# Mutating a minibinder against an Aeromicrobium anti-sigma factor antagonist

The starting design is a 67-residue, three-helix minibinder that rests its first two helices against the target, an anti-sigma factor antagonist from Aeromicrobium. All structures and binding changes here are computed predictions, not observations.

Target: MFEIGVDRVEGATVLQPRGRLTMASAGAFRDAVTTALHAGDQLVVIDLAGLAFIDSSGLGALAGAQRIAHAGDVPLRVCGASDQVRLAMELTNLDDLLQPFVTVDAALDAR

Starting binder: PPEPEPLKGLTPEQIAQMRQFYDKMINAMRTNPEARERIRRYIEQMDEETRRRFEYFVREYRRERGQ

Structure prediction before any mutation:
Amino acid sequence: MFEIGVDRVEGATVLQPRGRLTMASAGAFRDAVTTALHAGDQLVVIDLAGLAFIDSSGLGALAGAQRIAHAGDVPLRVCGASDQVRLAMELTNLDDLLQPFVTVDAALDAR
Amino acid sequence: PPEPEPLKGLTPEQIAQMRQFYDKMINAMRTNPEARERIRRYIEQMDEETRRRFEYFVREYRRERGQ
């Protein structure tokens, strides 16, 4: 089951996807990110610590999230990626695009 | 032309993205010994549907290389 936690911390929205981010869940993820980016907060953080797996569709959804954030001038940061998620990001150069943080606190503090 | 069974229901764009991703992963397994254990663990986390699609692309990769 794929779920997305949503939390507000210090003027930022923190999204916490859990489970597997794949073609079946990419739509729900994309919708949650779009909602967060349009909510008027100064920062959106995606905490990947709860992701057990990500595939090419999920990576595409992350890339799309960055494009939407850029177009709306809202910073988007990612953090907490496991080794398996980092591998997938490295294979697609998404780590260069997103420059992930180690923790949520690091992503919030770099404001 | 008929869709290969593991790719049924995917758009051409989705198929192209999967091919690109899996080609890079297979290339990394062949060329980077330090990546092999990480990639093996990634493959072990695939569900059945994902694994069937991955195996299709492995066969296509091998066919293109004459293996």

On binder helix 1, F21 nestles among target S56, L59, A88, L91 and T92. On helix 2, R38 pairs with target D83 and E90, while Y42 lies against target F53. Residues belong to the binder unless marked as the target's.

## Candidate 1

R38 forms salt bridges with target D83 and E90, R41 grazes target D83 and Q84, and loop residue M46 leans on target F53. What should R38K/R41I/M46Q do to binding?

Weaken it greatly, the prediction says. No reliable bound arrangement emerges, so the starting design remains the current lead. Disturbing R38's network may matter, but the three effects cannot be separated.

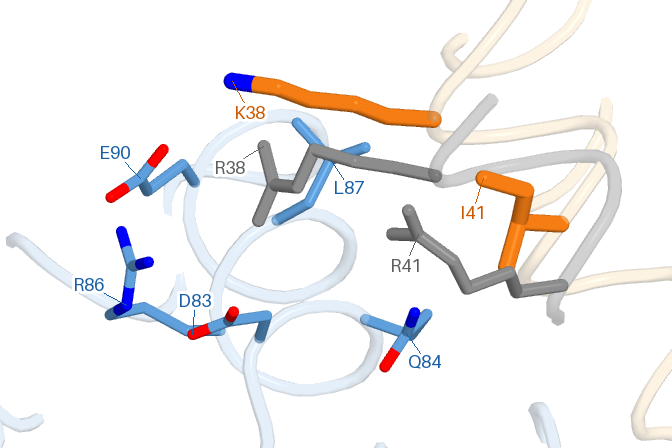
R38K and R41I near target D83, L87 and E90, with old side chains gray, new ones orange and target residues blue. Each close-up shows one of several predicted models, with close polar atoms joined by dashes; the text goes by what most predictions agree on, which may be fewer bonds.

## Candidate 2

K24 on helix 1 just reaches target L91, loop residue D47 target R20, and T50 on helix 3 target F53. Is K24R/D47T/T50E a gain, a loss or a wash?

A predicted gain, and this becomes the current lead. R24 hydrogen-bonds to the backbone of target L91, while T47 stays peripheral. E50 rests on target F53 and forms a salt bridge with target R20. Together, the new contacts seem to outweigh placing E50 near the like charge of target D55.

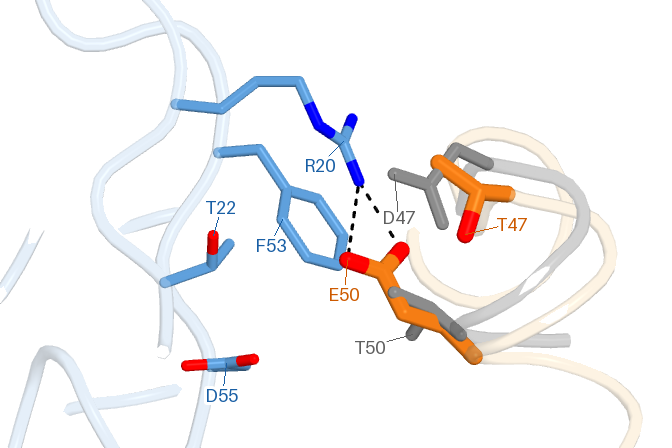
T50E and D47T beside target R20, T22, F53 and D55.

## Candidate 3

Q17 on helix 1 sits against target S56. Q45 on helix 2 contacts target F53 and hydrogen-bonds through its own backbone to target R20. Does Q17M/Q45E make the complex less stable?

No, computed stability is about the same, and the lead stands. M17 only brushes target S56 and G60. E45 keeps both contacts but forms no salt bridge, which may be why its charge adds nothing evident.

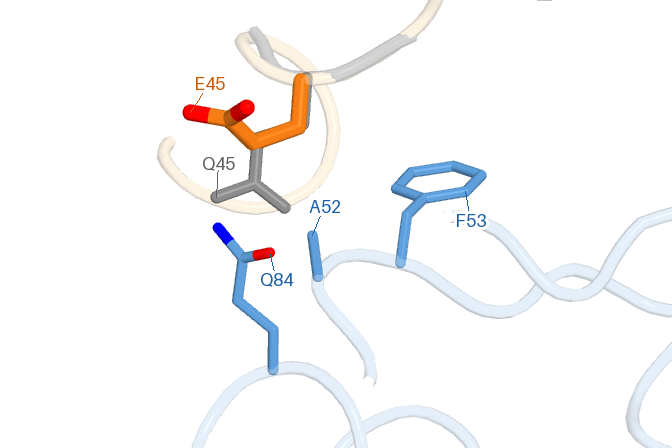
Q45E with target A52, F53 and Q84.

## Candidate 4

I39 on helix 2 presses against target L87, and Q45 meets target R20 and F53. Can I39V/Q45A be made without losing binding?

Yes, binding is expected to hold, though the lead is unchanged. The shorter V39 scarcely reaches target L87, while R24 settles against target L91. A45 keeps both contacts, plausibly because a backbone hydrogen bond needs no long side chain.

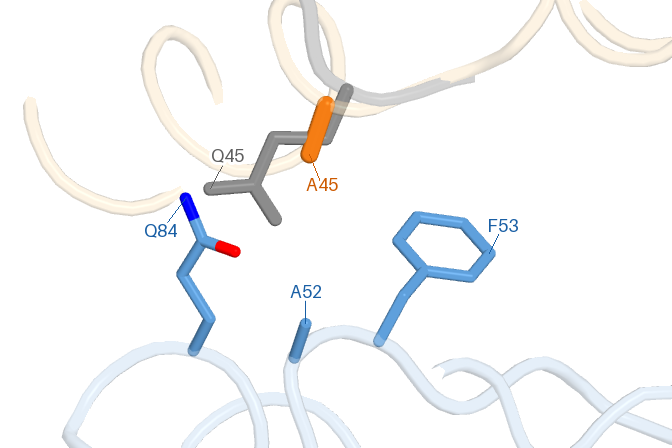
Q45A beside target A52, F53 and Q84.

## Candidate 5

Loop residue L10 contacts target M23. Y42 lies on target F53 and hydrogen-bonds with target I54 and Q84. Is binding increased, decreased or unchanged by L10I/Y42K?

Sharply decreased in the prediction, and the candidate is dropped. With no dependable complex to inspect, the cause is uncertain. Lysine lacks the ring and hydroxyl that suit target F53 and the target I54 backbone, but L10I may also contribute.

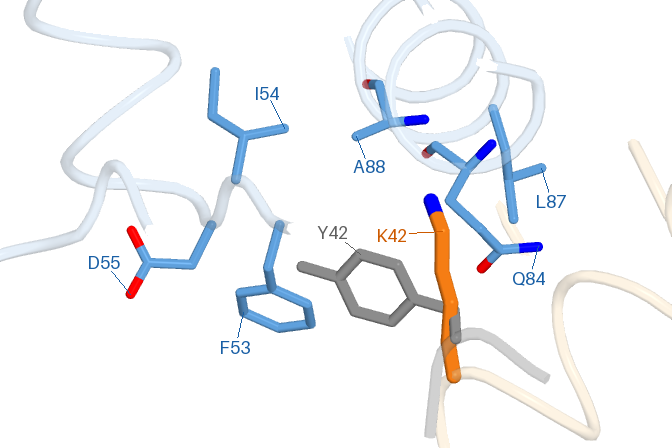
Y42K laid onto the earlier design's pose, near target F53, I54 and Q84.

## Candidate 6

F21 fills the site formed by target S56, L59, A88, L91 and T92, while R41 skims target Q84. Would F21H/R41L raise or lower binding relative to the current lead?

It lowers predicted binding substantially and is not kept. H21 retains only target S56, and L41 still skims target Q84. The likeliest explanation is that polar histidine suits this largely hydrophobic site poorly.

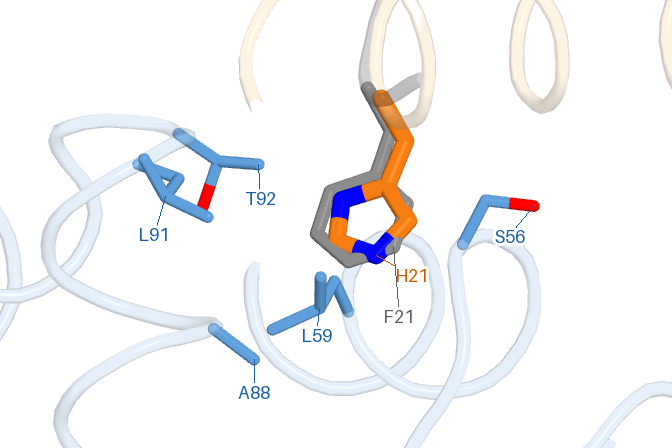
F21H among target S56, L59, A88, L91 and T92.

## Candidate 7

Q14 on helix 1 lightly touches target M23. R38 bridges target D83 and E90 and lies along target L87. How should Q14Y/R38K affect binding strength?

It is predicted to weaken it, so the lead stays. Y14 gains packing against target M23, but K38 only grazes target Q84 and L87, losing both salt bridges and a hydrogen bond to the target D83 backbone. Charge alone seems insufficient here without arginine's reach and forked tip.

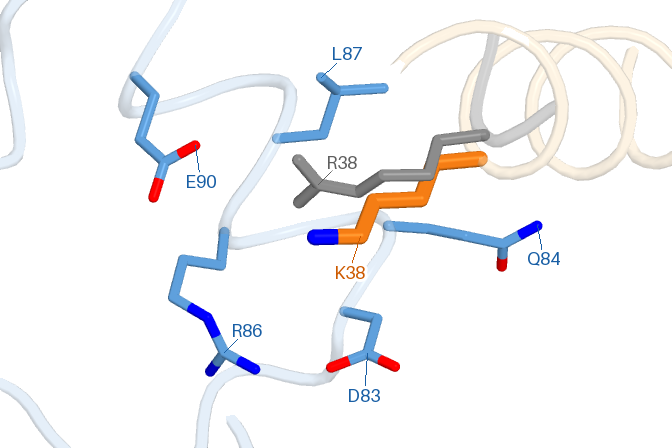
R38K near target D83, Q84, L87 and E90.

## Candidate 8

R24 hydrogen-bonds to the backbone of target L91, and I39 covers target L87. Gain, loss or wash for R24H/I39D?

A large computed loss, and the candidate is discarded. Its placement is too uncertain to show contacts. Burying aspartate's charge against a leucine would probably be costly, and the shorter histidine may also miss the hydrogen bond.

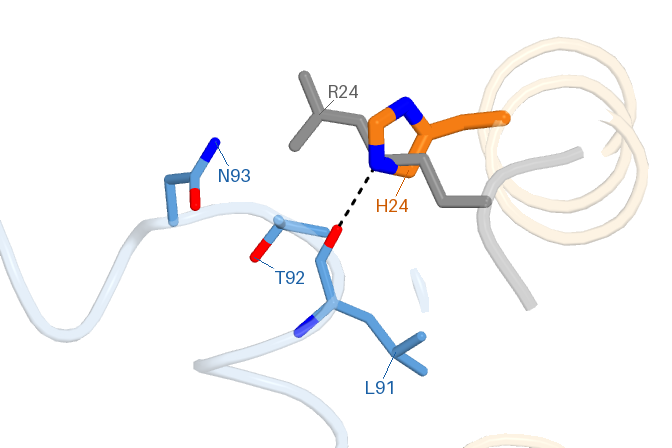
R24H beside target L91, T92 and N93.

## Candidate 9

M18 on helix 1 brushes target S56, R38 engages target D83, L87 and E90, and Y42 meets target F53, I54 and Q84. Does M18L/R38Y/Y42L destabilize the association?

Yes, modelled stability falls steeply, and the lead stands. No trustworthy bound structure results. Removing both R38's charge and Y42's hydroxyl-bearing ring is a plausible cause, though no single mutation can be blamed.

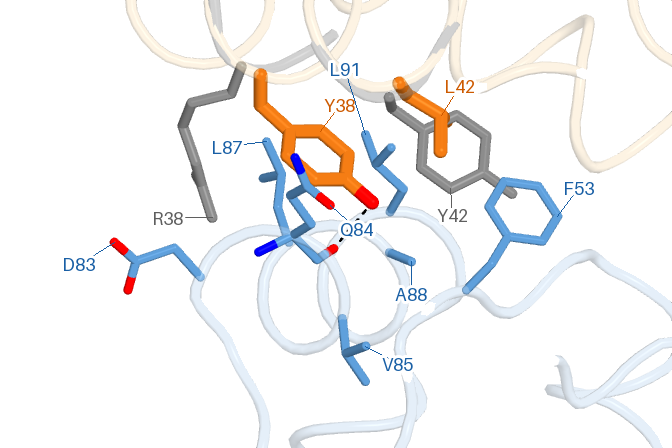
R38Y and Y42L near target F53, D83, Q84 and L87.

## Candidate 10

F21 occupies the hydrophobic site around target L59, and Q45 touches target R20 and F53. Can F21L/Q45F be introduced without sacrificing binding?

Yes, predicted binding holds steady, without displacing the lead. L21 loses target A88 but keeps its other four partners. F45 and Y42 add packing against target Q84, as R24 does against target L91. Set beside histidine, leucine suggests that position 21 needs hydrophobicity more than a ring.

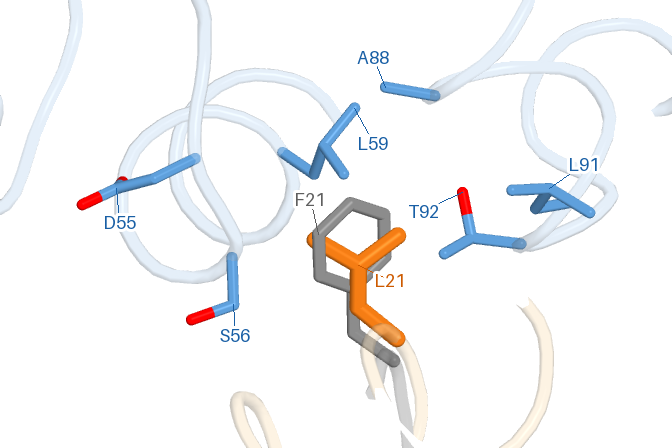
F21L among target S56, L59, A88, L91 and T92.

## Candidate 11

Neither Q20 on helix 1 nor A35 on helix 2 has a lasting contact with the target. Does Q20Y/A35K leave binding increased, decreased or unchanged?

Increased, by prediction, and this becomes the current lead. Y20 rests on target T92, K35 forms a salt bridge with target E90, and R24 adds packing against target L91. Two idle positions now extend the interface, which probably explains the gain, although their shares are unknown.

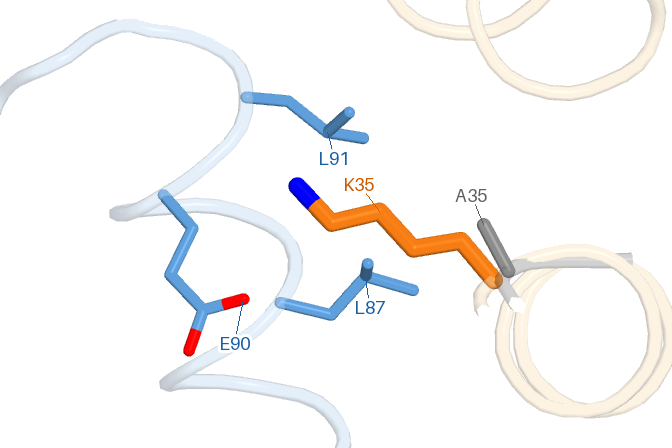
A35K beside target L87, E90 and L91.

## Candidate 12

On helix 1, P12 makes no consistent target contact and M25 leans on target L91. Would P12Y/M25L be expected to raise or lower binding?

Neither, most likely, and the lead stays. Y12 finds no partner, and E50 loses its packing against target F53. L25 still meets target L91, so one hydrophobic side chain apparently substitutes for another.

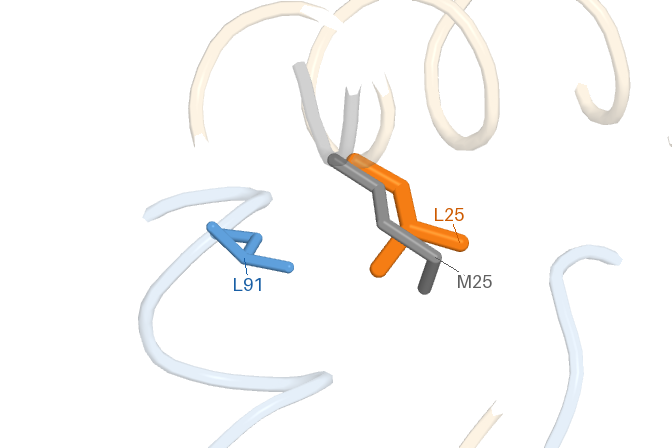
M25L next to target L91.

## Candidate 13

F21 sits among target L59, A88 and L91, while Q45 contacts target R20 and F53. What, if anything, should F21L/Q45A do to binding?

Essentially nothing, as computed, so it is not adopted. L21 again gives up target A88, and A45 keeps its contacts. R41's backbone gains a hydrogen bond to target Q84 as E50 slips off target F53. The essential packing seems to survive.

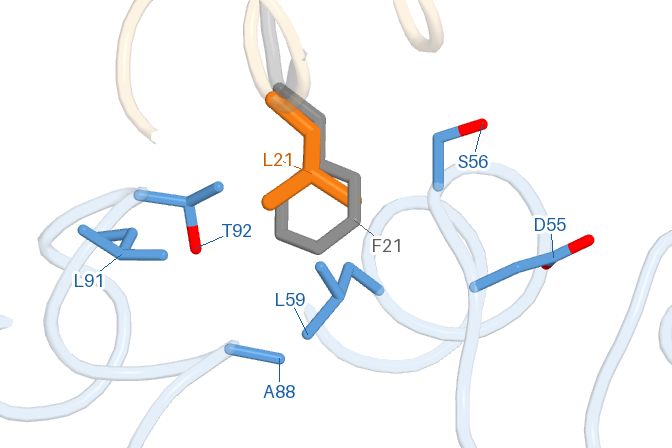
F21L with target S56, L59, A88 and L91.

## Candidate 14

Q17 now only skims target S56, S57 and G60. I39 contacts target L87, and Q45 target R20 and F53. Is Q17A/I39V/Q45A a gain, a loss or a wash?

A predicted wash, leaving the lead in place. A17 grazes target S56, V39 loosens from target L87, and A45 holds its contacts. Y42 gains packing against target Q84, while K35 loses its bridge to target E90, hinting that this bridge is dispensable here.

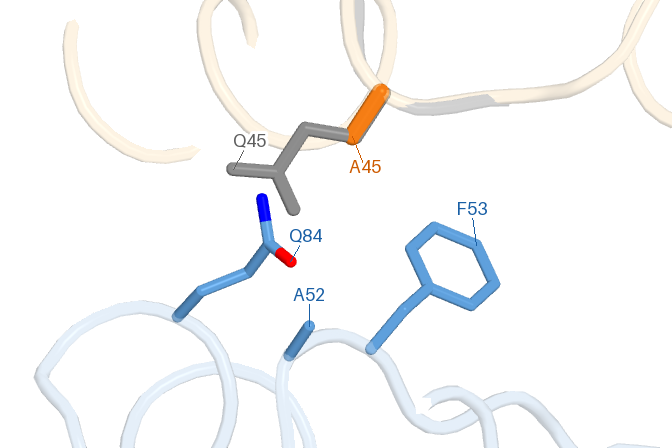
Q45A near target A52, F53 and Q84.

## Candidate 15

P1, at the chain's tip, has no regular partner. F21 fills the site by target L59, and Q45 meets target R20 and F53. Does P1S/F21L/Q45A make the association less stable?

No, modelled stability is similar, and the lead remains. S1 stays free and the other contacts shift as in candidate 13, suggesting that the first residue matters little.

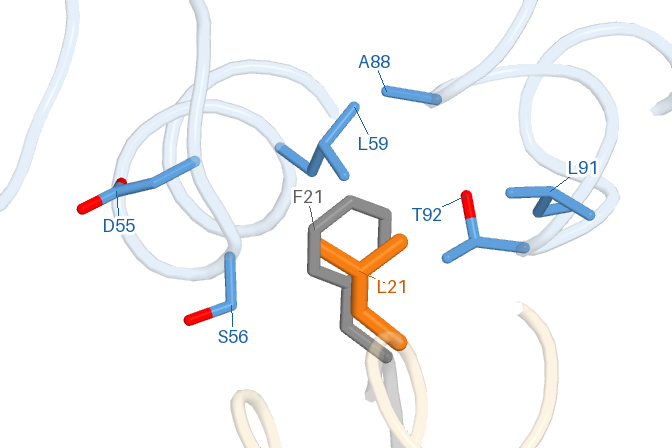
F21L beside target S56, L59, L91 and T92.

## Candidate 16

M25 touches target L91, while E55 on helix 3 has no persistent target contact. Can M25L/E55D be made without giving up binding?

Yes, binding is expected to stay level, and the lead is retained. L25 preserves the contact with target L91. Binder D55 remains outside the interface, where a shorter acid presumably makes little difference.

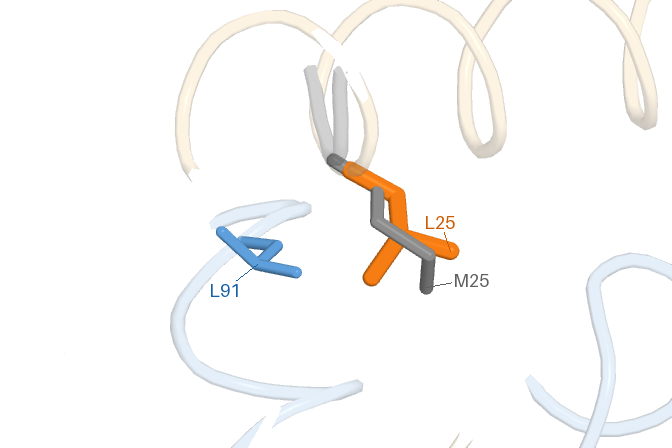
M25L beside target L91.

## Candidate 17

M25 rests against target L91, and Q45 against target F53, its backbone bonded to target R20. Is binding increased, decreased or unchanged with M25L/Q45A?

Unchanged in the prediction, as is the lead. All three contacts persist, consistent with position 25 needing only hydrophobic bulk and position 45 depending little on its side chain.

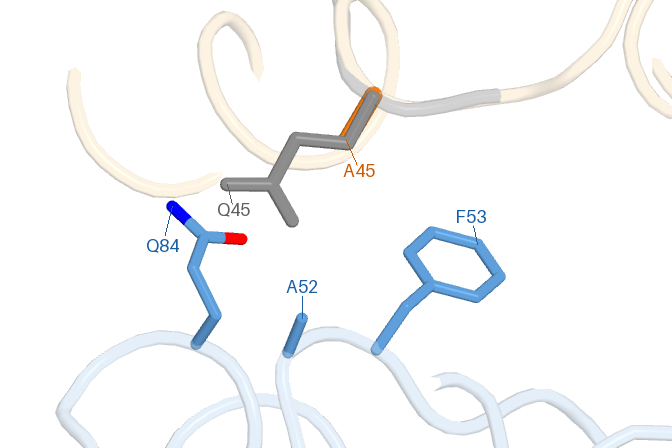
Q45A with target A52, F53 and Q84.

## Candidate 18

In the current lead, Q14 lies against target M23 and R41 forms a salt bridge with target D83. Would Q14D/R41S raise or lower binding?

Neither, by prediction, so it is not carried forward. D14 still contacts target M23. S41 hydrogen-bonds to target Q84 through both backbone and side chain, perhaps offsetting the lost salt bridge.

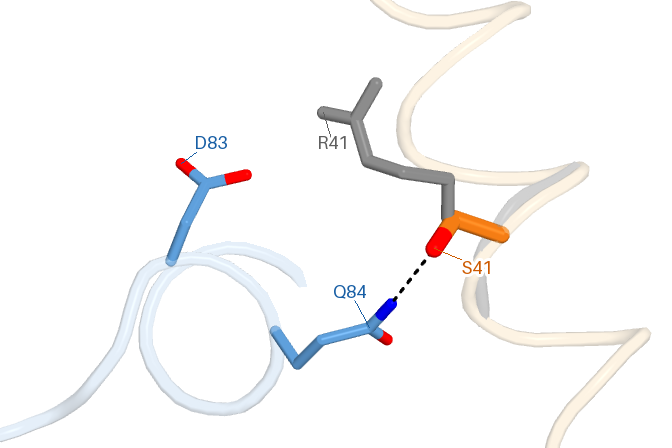
R41S beside target D83 and Q84.

## Candidate 19

Y20 rests on target T92, while R24 lies against target L91 and hydrogen-bonds to its backbone. What should Y20F/R24Q do to binding?

Probably nothing: computed binding is about equal, and the lead stands. F20 and Q24 reproduce those contacts, suggesting that neither tyrosine's hydroxyl nor arginine's charge is required here.

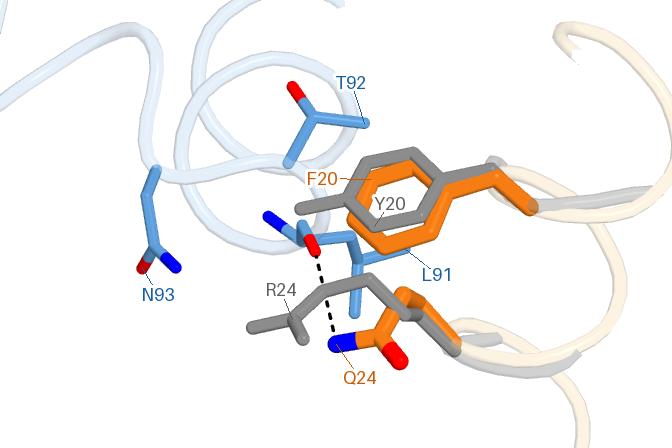
R24Q and Y20F near target L91, T92 and N93.

## What does this target want from a binder?

The best design overall is candidate 11, which carries Q20Y/K24R/A35K/D47T/T50E. It is predicted to bind better than the start, with a confidently modelled interface.

Final binder: PPEPEPLKGLTPEQIAQMRYFYDRMINAMRTNPEKRERIRRYIEQMTEEERRRFEYFVREYRRERGQ

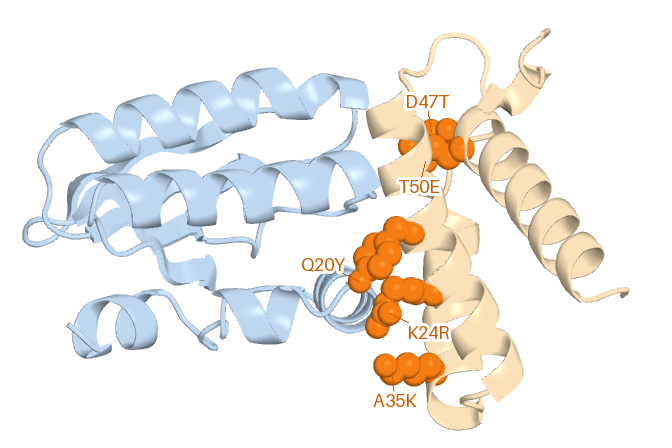
The final complex, with the target pale blue, the binder pale orange and side chains that differ from the start as orange spheres.

The predictions favor a hydrophobic center: phenylalanine or leucine at binder position 21 against target L59 and L91, methionine or leucine at 25, and isoleucine or valine at 39 near target L87. Beside it, they favor keeping R38 for target D83 and E90, and Y42 for target F53 and the target I54 backbone.

Around the rim, the predicted gains come in groups. One includes a hydrogen-bond donor at 24 for the target L91 backbone and glutamate at 50 facing target R20. The other pairs an aromatic ring at 20 on target T92 with lysine at 35 near target E90. Positions 17 and 45 accept varied side chains without evident benefit.

The predictions argue against histidine at 21, aspartate at 39, and replacing R38 or Y42, even with a swap as mild as arginine to lysine. Each warning is an inference, since these mutations always come with others.